# Reshaping a nanobody against a bacterial ArsR-type protein

The target is a bacterial HTH arsR-type domain-containing protein.

Target sequence: MEQQALQFKALGDLTRLRLAALLAVNGETCVCHLARALGEPDYKISRHLTVLRSAGLVEARRQGTWMHYRLSSAQSDFDQRLREFLREALEGLPVVREDLERMLAKCCEVK

Starting nanobody, numbered sequentially along the chain: QVQLQESGGGLVQPGGSLRLSCAASGSISSFNNMGWYRQTPGNQRELVATIFSSGLPLYADSLKGRFTISRENAENTVYLQMNSLKPEDTAIYYCKYQELTEDGRAEEYWGQGTQVTVSS

The two are predicted to dock like this:
């Protein structure tokens, strides 16, 4: 139960809840796109992501010049249900829809 | 591997309509999002519409009301109905398929693009 309590404390913040929702809906995302989605500076987003990472909710990896974040792999039924909740319950909320619109508005994919 | 087949582009007069389609085939994940982006020369690809695995659509603000995205679940095919077309809608339209892997990564696949030209 201690890890679950830490995870709920980490999600008990509007910014971190929005970040978790975006990762649940979009999957692995670079910090720059998350910052664009929320309209916040990269350093503020990185700080919030560190709190989520410390709670075991997200994982980071470097890809090229940017840090990328994703929800941690589900290790239990609780993890799976939490991921489903973040995706299914929050995707339709106005603030998350606005975040998604800003995040997805322009694509830098080059090939 | 996912392959995307786009169709429905072409030349149309202002005020006209076109319907784009994109069919995904290959190793299709049960969780995927599909949508359309468009690109003009010298600019980044910009969102037109996407439809999430839930069926929830998302549109670029400037396009709301004129374009409708829909999805045929059994065929992994997405459609974009474009009405009241304007010259500024002239662009290459790209289908995007995105899936989430079990470890939380996102894999993106892009179509080759289809030209839409709105000109009198």
């Amino acid at each position: 139960m201690e890890q679950q309590a830490l995870q709920f404390k980490a999600l008990g913040d509007l910014t971190r809840l929005r970040l978790a929702a975006l990762l649940a809906v979009n999957g692995e995302t670079c910090v720059c796109h998350l910052a664009r989605a929320l309209g916040e500076p990269d350093y503020k987003i990185s700080r919030h992501l560190t709190v989520l990472r410390s709670a075991g909710l997200v994982e980071a990896r470097r890809q090229g010049t940017w840090m990328h974040y994703r929800l941690s792999s589900a290790q239990s039924d609780f993890d799976q249900r939490l991921r489903e909740f973040l995706r299914e319950a929050l995707e339709g909320l106005p603030v998350v829809r606005e975040d998604l619109e800003r995040m997805l508005a322009k694509c830098c994919e080059v090939k | 591997q996912v392959q995307l087949q786009e169709s429905g582009g072409g030349l149309v007069q202002p005020g006209g309509s076109l319907r784009l389609s994109c069919a995904a085939s290959g190793s299709i994940s049960s969780f995927n999002n599909m949508g359309w982006y468009r690109q003009t020369p010298g600019n980044q690809r910009e969102l037109v519409a996407t439809i999430f695995s839930s069926g929830l659509p998302l549109y670029a603000d400037s396009l709301k009301g004129r374009f409708t995205i829909s999805r045929e679940n059994a065929e992994n095919t997405v459609y974009l109905q474009m009405n009241s077309l304007k010259p500024e809608d002239t662009a290459i339209y790209y289908c995007k398929y995105q899936e989430l892997t079990e470890d939380g990564r996102a894999e993106e696949y892009w179509g080759q693009g289809t030209q839409v030209t709105v000109s009198s």

All structures and binding outcomes here come from computation, and none was measured.

## CDR1, CDR3 and the target residues facing them

The first candidate combined F31Y in CDR1 with Q98G in CDR3 and was expected to reduce affinity greatly. In the parent sequence, F31 lay against target R87, while Q98 hydrogen-bonded to both the side chain and backbone of target N26. Glycine has no side chain to make those bonds, a plausible cause, but the candidate could not be placed reliably and the tyrosine may also have mattered. Neither mutation was kept.

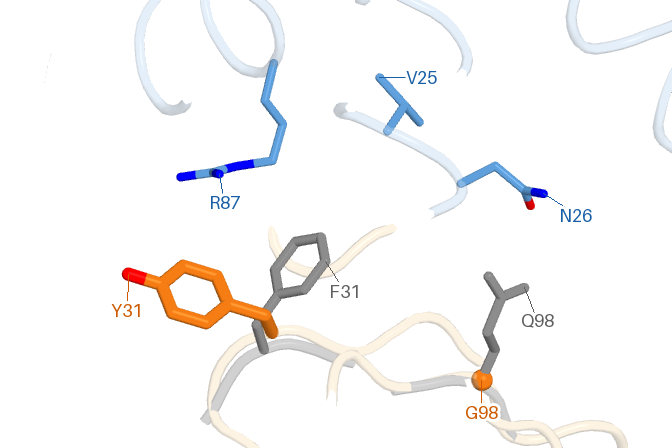
F31Y and Q98G overlaid on the parent pose near target V25, N26 and R87, with old side chains gray, new ones orange and target residues blue. In every panel, a dashed line is a polar contact in that particular model; the text goes by what most predictions agree on, which may be fewer bonds.

G104N, in CDR3, was also expected to reduce affinity and was dropped. The binder's G104 had formed a backbone-to-backbone hydrogen bond with target E28. Asparagine adds bulk and restricts the backbone, which might have disturbed this loop, although the modelled pose was too uncertain to show it.

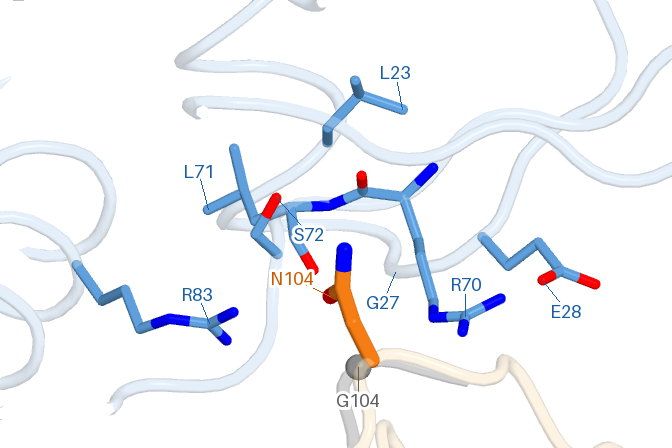
G104N overlaid on the parent pose near target G27, E28, R70 and L71.

Q98R was expected to enhance affinity and entered the parent sequence. Arginine preserved both of glutamine's bonds to target N26, rested against that residue and added a hydrogen bond to the backbone of target E28. Its length and multiple donors probably suit this spot, where a helix ends and leaves backbone oxygens available. Elsewhere, binder L58 gained contact with target R97, and binder F52 lost contact with target E91.

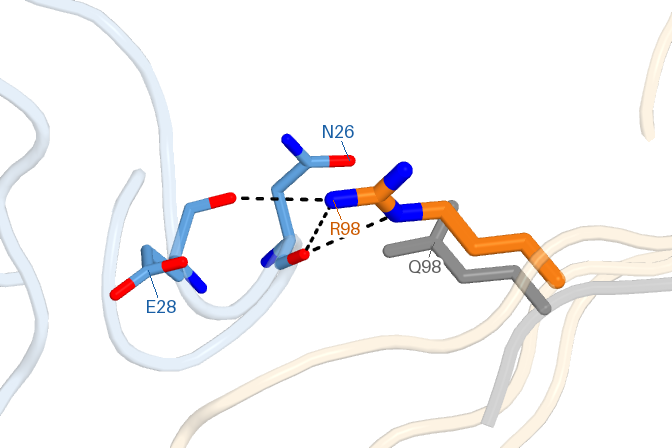
Q98R beside target N26 and E28.

## CDR2 and the contacts on either side of it

Pairing L56S in CDR2 with R98G was expected to reduce affinity sharply, so the parent stayed unchanged. Binder L56 had leaned on target E91, and R98 had held target N26 and E28. Both replacements removed much or all of a contacting side chain, and no trustworthy pose emerged. Glycine at 98 had now accompanied two large losses, though never on its own.

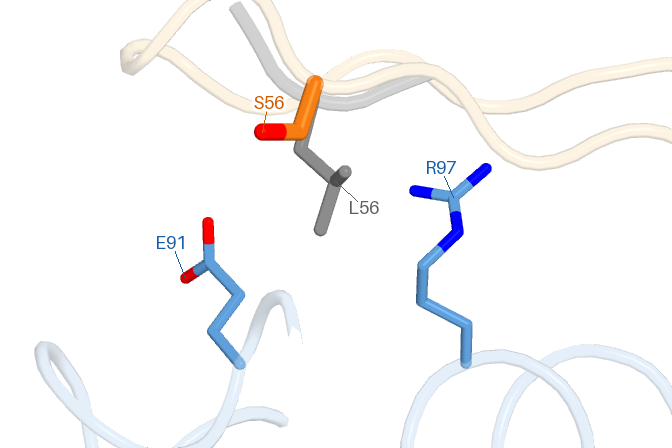
L56S overlaid on the parent pose near target E91 and R97.

For S54N, P57R, Y59R and R98K together, a large reduction in affinity was expected, and the set was discarded. Binder S54 had hydrogen-bonded to target E91, the P57 backbone had bonded to target R97, and Y59 had only grazed target E101. Lysine retains the charge of R98 but lacks its broad array of donors, while arginine at 57 might repel target R97. With an unreliable pose and four mutations, these remained conjectures.

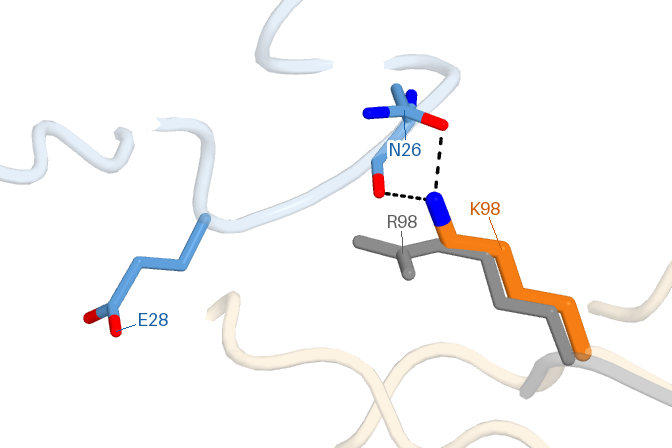
R98K beside target N26 and E28.

A candidate carrying F52H, P57L, L58Y and D103I was expected to reduce affinity markedly and was set aside. Binder F52 had contacted target V25, and L58 had nestled against target R97, L100 and E101. The backbones of P57 and D103 had bonded to target R97 and R70, respectively. A polar histidine or a bulky tyrosine may fit the helical surface poorly, but the placement was too doubtful to single out a cause.

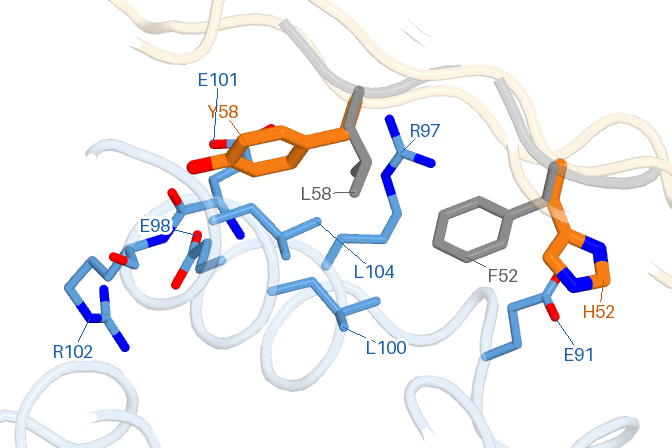
L58Y and F52H overlaid on the parent pose near target E91, R97, L100, E101 and L104.

F31R with L58I was expected to enhance affinity greatly, and both were carried forward. Binder I58 touched the same target residues as leucine had: R97, L100 and E101. Binder R31 lay against target R87 as phenylalanine had, now bringing two positive charges close together. Arginines can stack despite their charge, and isoleucine's branching may fit the helix more snugly, but the contacts did not explain so large a gain or reveal which mutation supplied it.

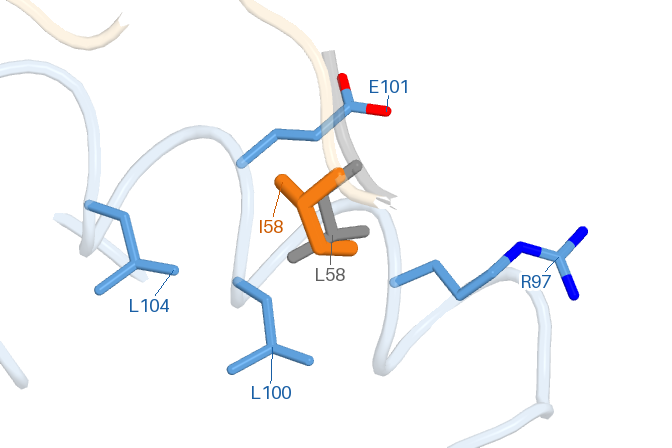
L58I against target R97, L100, E101 and L104.

Affinity was expected to fall steeply with R31N and S54G, which were not retained. Binder N31 still touched target R87, without the like-charge pairing, and binder L100 picked up contact with target G27. G54, however, lost serine's hydrogen bond to target E91 and made no lasting contact. That missing bond was a likely contributor, although shortening residue 31 could also have been costly.

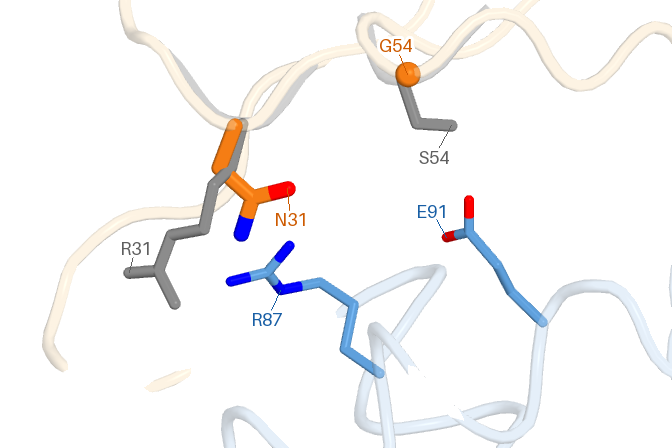
R31N and S54G near target R87 and E91.

The single mutation F52L was expected to enhance affinity and joined the parent sequence. Leucine kept the contact with target V25 and also reached target E91. Around it, binder N33 gained a hydrogen bond to the target V25 backbone, binder T50 met target L104, and binder L100 met target G27, while R31 lost its close contact with target R87. A smaller hydrophobic side chain may have let the surrounding loops settle closer.

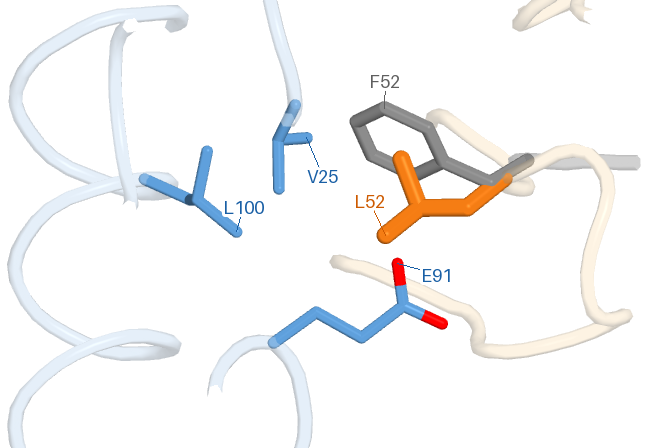
F52L among target V25, E91 and L100.

## CDR3 beside the target's strands

R105Y was expected to leave affinity about the same and was not adopted. Binder R105 had touched target E28 and R70 while sitting near the positive charges of target R61 and R70. Tyrosine removed that like-charge pairing, lay against all three residues and hydrogen-bonded to R70. The contacts looked more favorable, yet produced no clear predicted benefit.

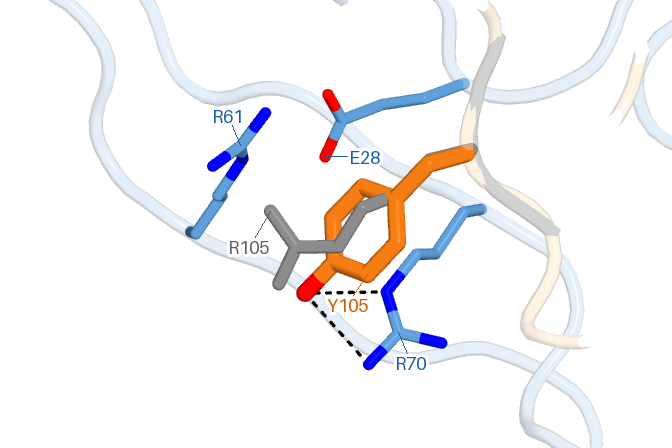
R105Y beside target E28, R61 and R70.

Four CDR3 mutations, E99L, L100I, G104N and R105Y, were together expected to enhance affinity, and all passed into the parent sequence. Binder residue 99 had no stable target contact before or after. Binder I100 retained target N26 and G27 but let go of V25. N104 kept the backbone bond to target E28, and now also touched target L71 and bonded to its backbone. Y105 made the same contacts as when tried alone. New hydrogen bonds also joined binder R31 to the target A24 backbone, the binder P57 backbone to target R97, and binder D103 to target S73.

G104N alone had been unfavorable in an earlier parent, and R105Y alone had been neutral. Asparagine's usefulness may therefore depend on its surroundings, and no single mutation could be credited.

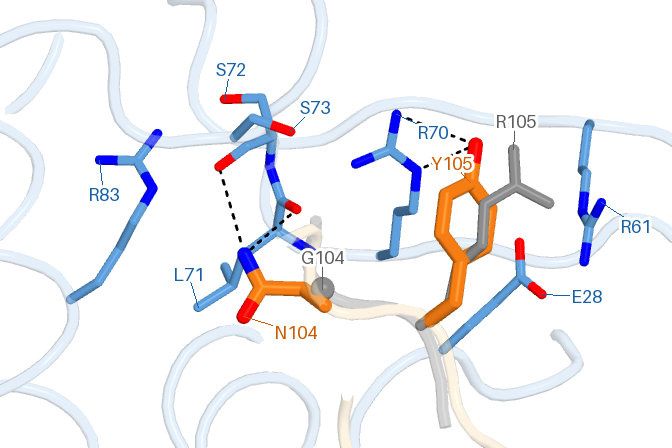
G104N and R105Y near target E28, R61, R70, L71 and S73.

## CDR2 along the target's helices

Little change in affinity was expected from T50S with L52I, so the parent was retained. Binder S50, lacking threonine's methyl group, only brushed target L104, while I52 maintained leucine's contacts with target V25 and E91. This patch seemed to tolerate small changes in shape.

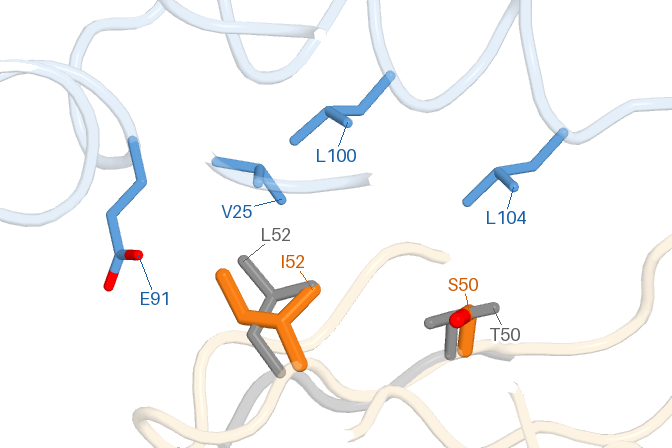
L52I and T50S near target V25, E91, L100 and L104.

L56F and Y59L were likewise expected to have little effect on affinity and were left out. Binder F56 stayed against target R97 but traded E91 for G92, and the bond from the binder P57 backbone to target R97 disappeared. Residue 59 remained at the fringe of target E101. The larger ring apparently rearranged contacts without improving them overall.

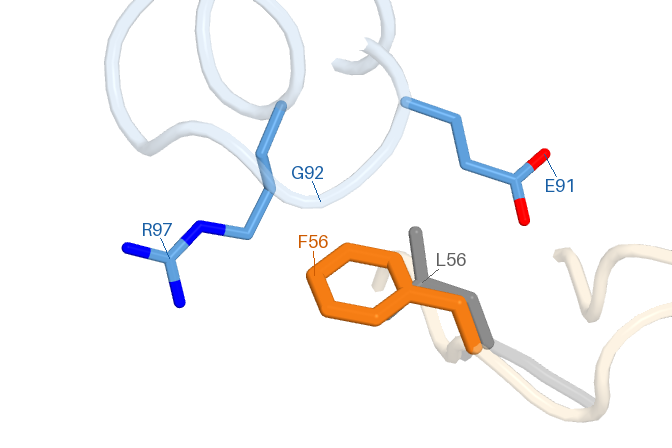
L56F near target E91, G92 and R97.

With S54R and L56N, affinity was expected to hold roughly steady, and the parent again stood. Binder R54 touched target E88 and E91, forming a salt bridge with the former and a bond from its own backbone to the latter. N56 gave up leucine's contact with target R97 but touched and hydrogen-bonded to E91. Binder R31 also regained contact with target R87. The new polar interactions may have merely offset lost hydrophobic contact and the cost of shedding water.

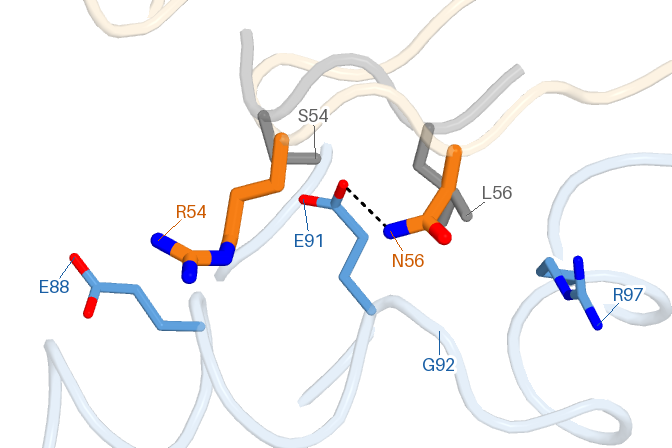
L56N and S54R near target E88, E91, G92 and R97.

The combination of T50I, L56F, Y105I and A106T was expected to reduce affinity and was rejected. Binder I50 still met target L104, and F56 added target G92 to the contacts at 56, again with loss of the binder P57 bond to target R97. T106 lay against target G27 and E28, where alanine had made only glancing contact. I105 touched just target R70, losing tyrosine's hydrogen bond and its contacts with E28 and R61. That loss was a plausible cause, but the other mutations could have contributed.

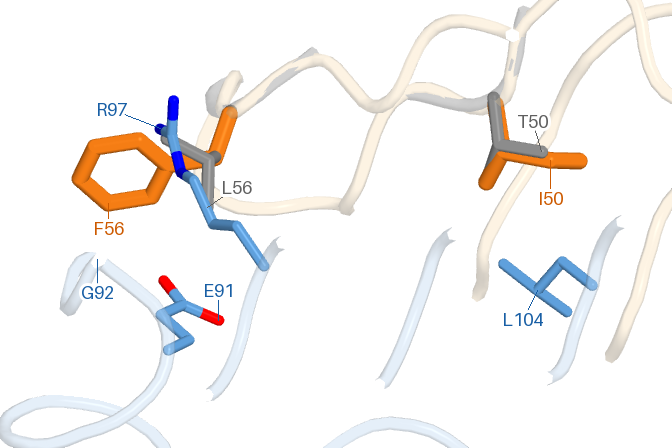
L56F and T50I near target E91, G92, R97 and L104.

## Backbone contacts of CDR2 and CDR3

P57L with D103S was expected to leave affinity essentially unchanged, and neither was kept. The binder backbone bonds from 57 to target R97 and from 103 to target R70 both survived, as suits interactions that need no particular side chain. S103 lost the bond to target S73, binder L52 lost target E91, and binder I58 lost target R97, all at little apparent cost.

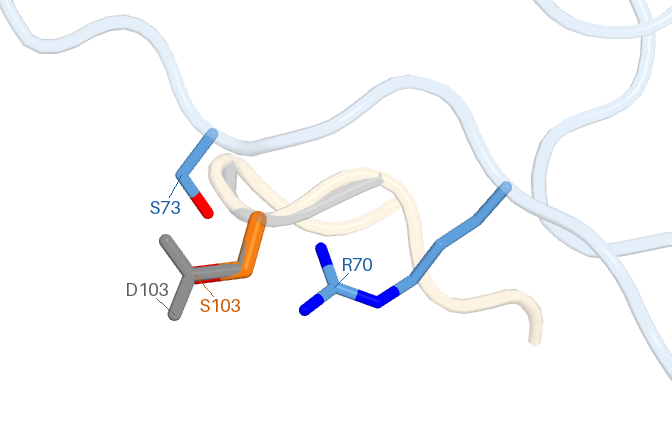
D103S beside target R70 and S73.

N104K was expected to reduce affinity severely and was not carried forward. Binder K104 lost all of asparagine's interactions with target E28 and L71, and its backbone bonded to target R61 instead. Binder D103 lost its bonds to target R70 and S73, and I100 left target G27. New contacts from the binder E102 backbone to target R70 and from Y105 to target Q63 suggested a shifted loop. Lysine was probably too long, or too positive beside the target's arginines, to occupy asparagine's place.

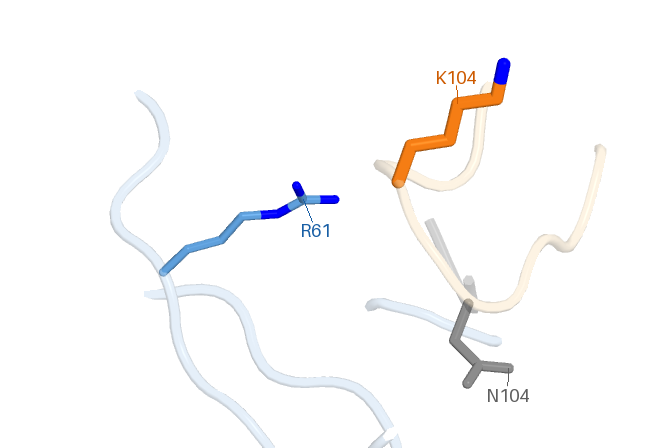
N104K near target R61, with the parent binder overlaid on the new pose.

## The interface as a whole

The best design carried F31R, F52L, L58I, Q98R, E99L, L100I, G104N and R105Y. It had a confidently modelled interface and was expected to enhance affinity greatly over the starting nanobody.

Final sequence: QVQLQESGGGLVQPGGSLRLSCAASGSISSRNNMGWYRQTPGNQRELVATILSSGLPIYADSLKGRFTISRENAENTVYLQMNSLKPEDTAIYYCKYRLITEDNYAEEYWGQGTQVTVSS

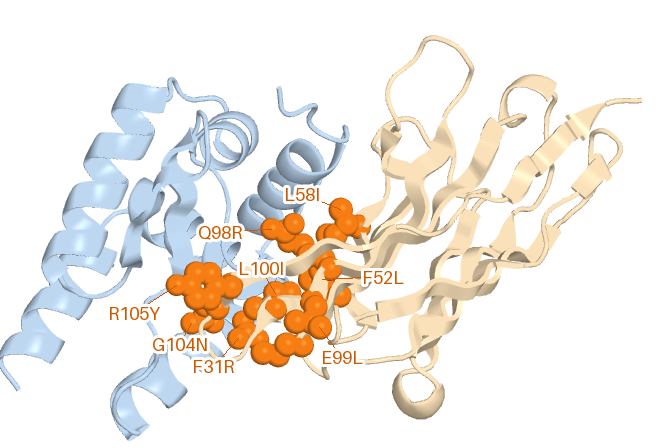
The final complex, with the target pale blue, the binder pale orange and side chains that differ from the start shown as orange spheres.

In CDR3, the predictions favor arginine at binder 98, donating hydrogen bonds to target N26 and E28. At binder 104 they favor a compact residue that preserves the backbone bond to target E28, with asparagine also reaching target L71 when accompanied by L99, I100 and Y105. Tyrosine at 105 fits beside target R61 and R70, though it brought no gain alone.

Along the helices, they favor medium-sized aliphatic side chains at binder 52 and 58, against target V25 and L100, and a hydrogen bond from around binder 54 to target E91. Arginine at binder 31, which arrived with I58, was accommodated despite nearby target R87. Binder 50, 56, 57, 59 and 103 tolerated some substitutions. Framework residues Y37, R45, L47 and W110 held target L104, A105 and C107 in the final model but were never varied.

The clearest mutation to avoid is lysine at binder 104. The predictions also argue against glycine or lysine at 98, glycine at 54 and isoleucine at 105, with less certainty because each appeared only alongside other mutations.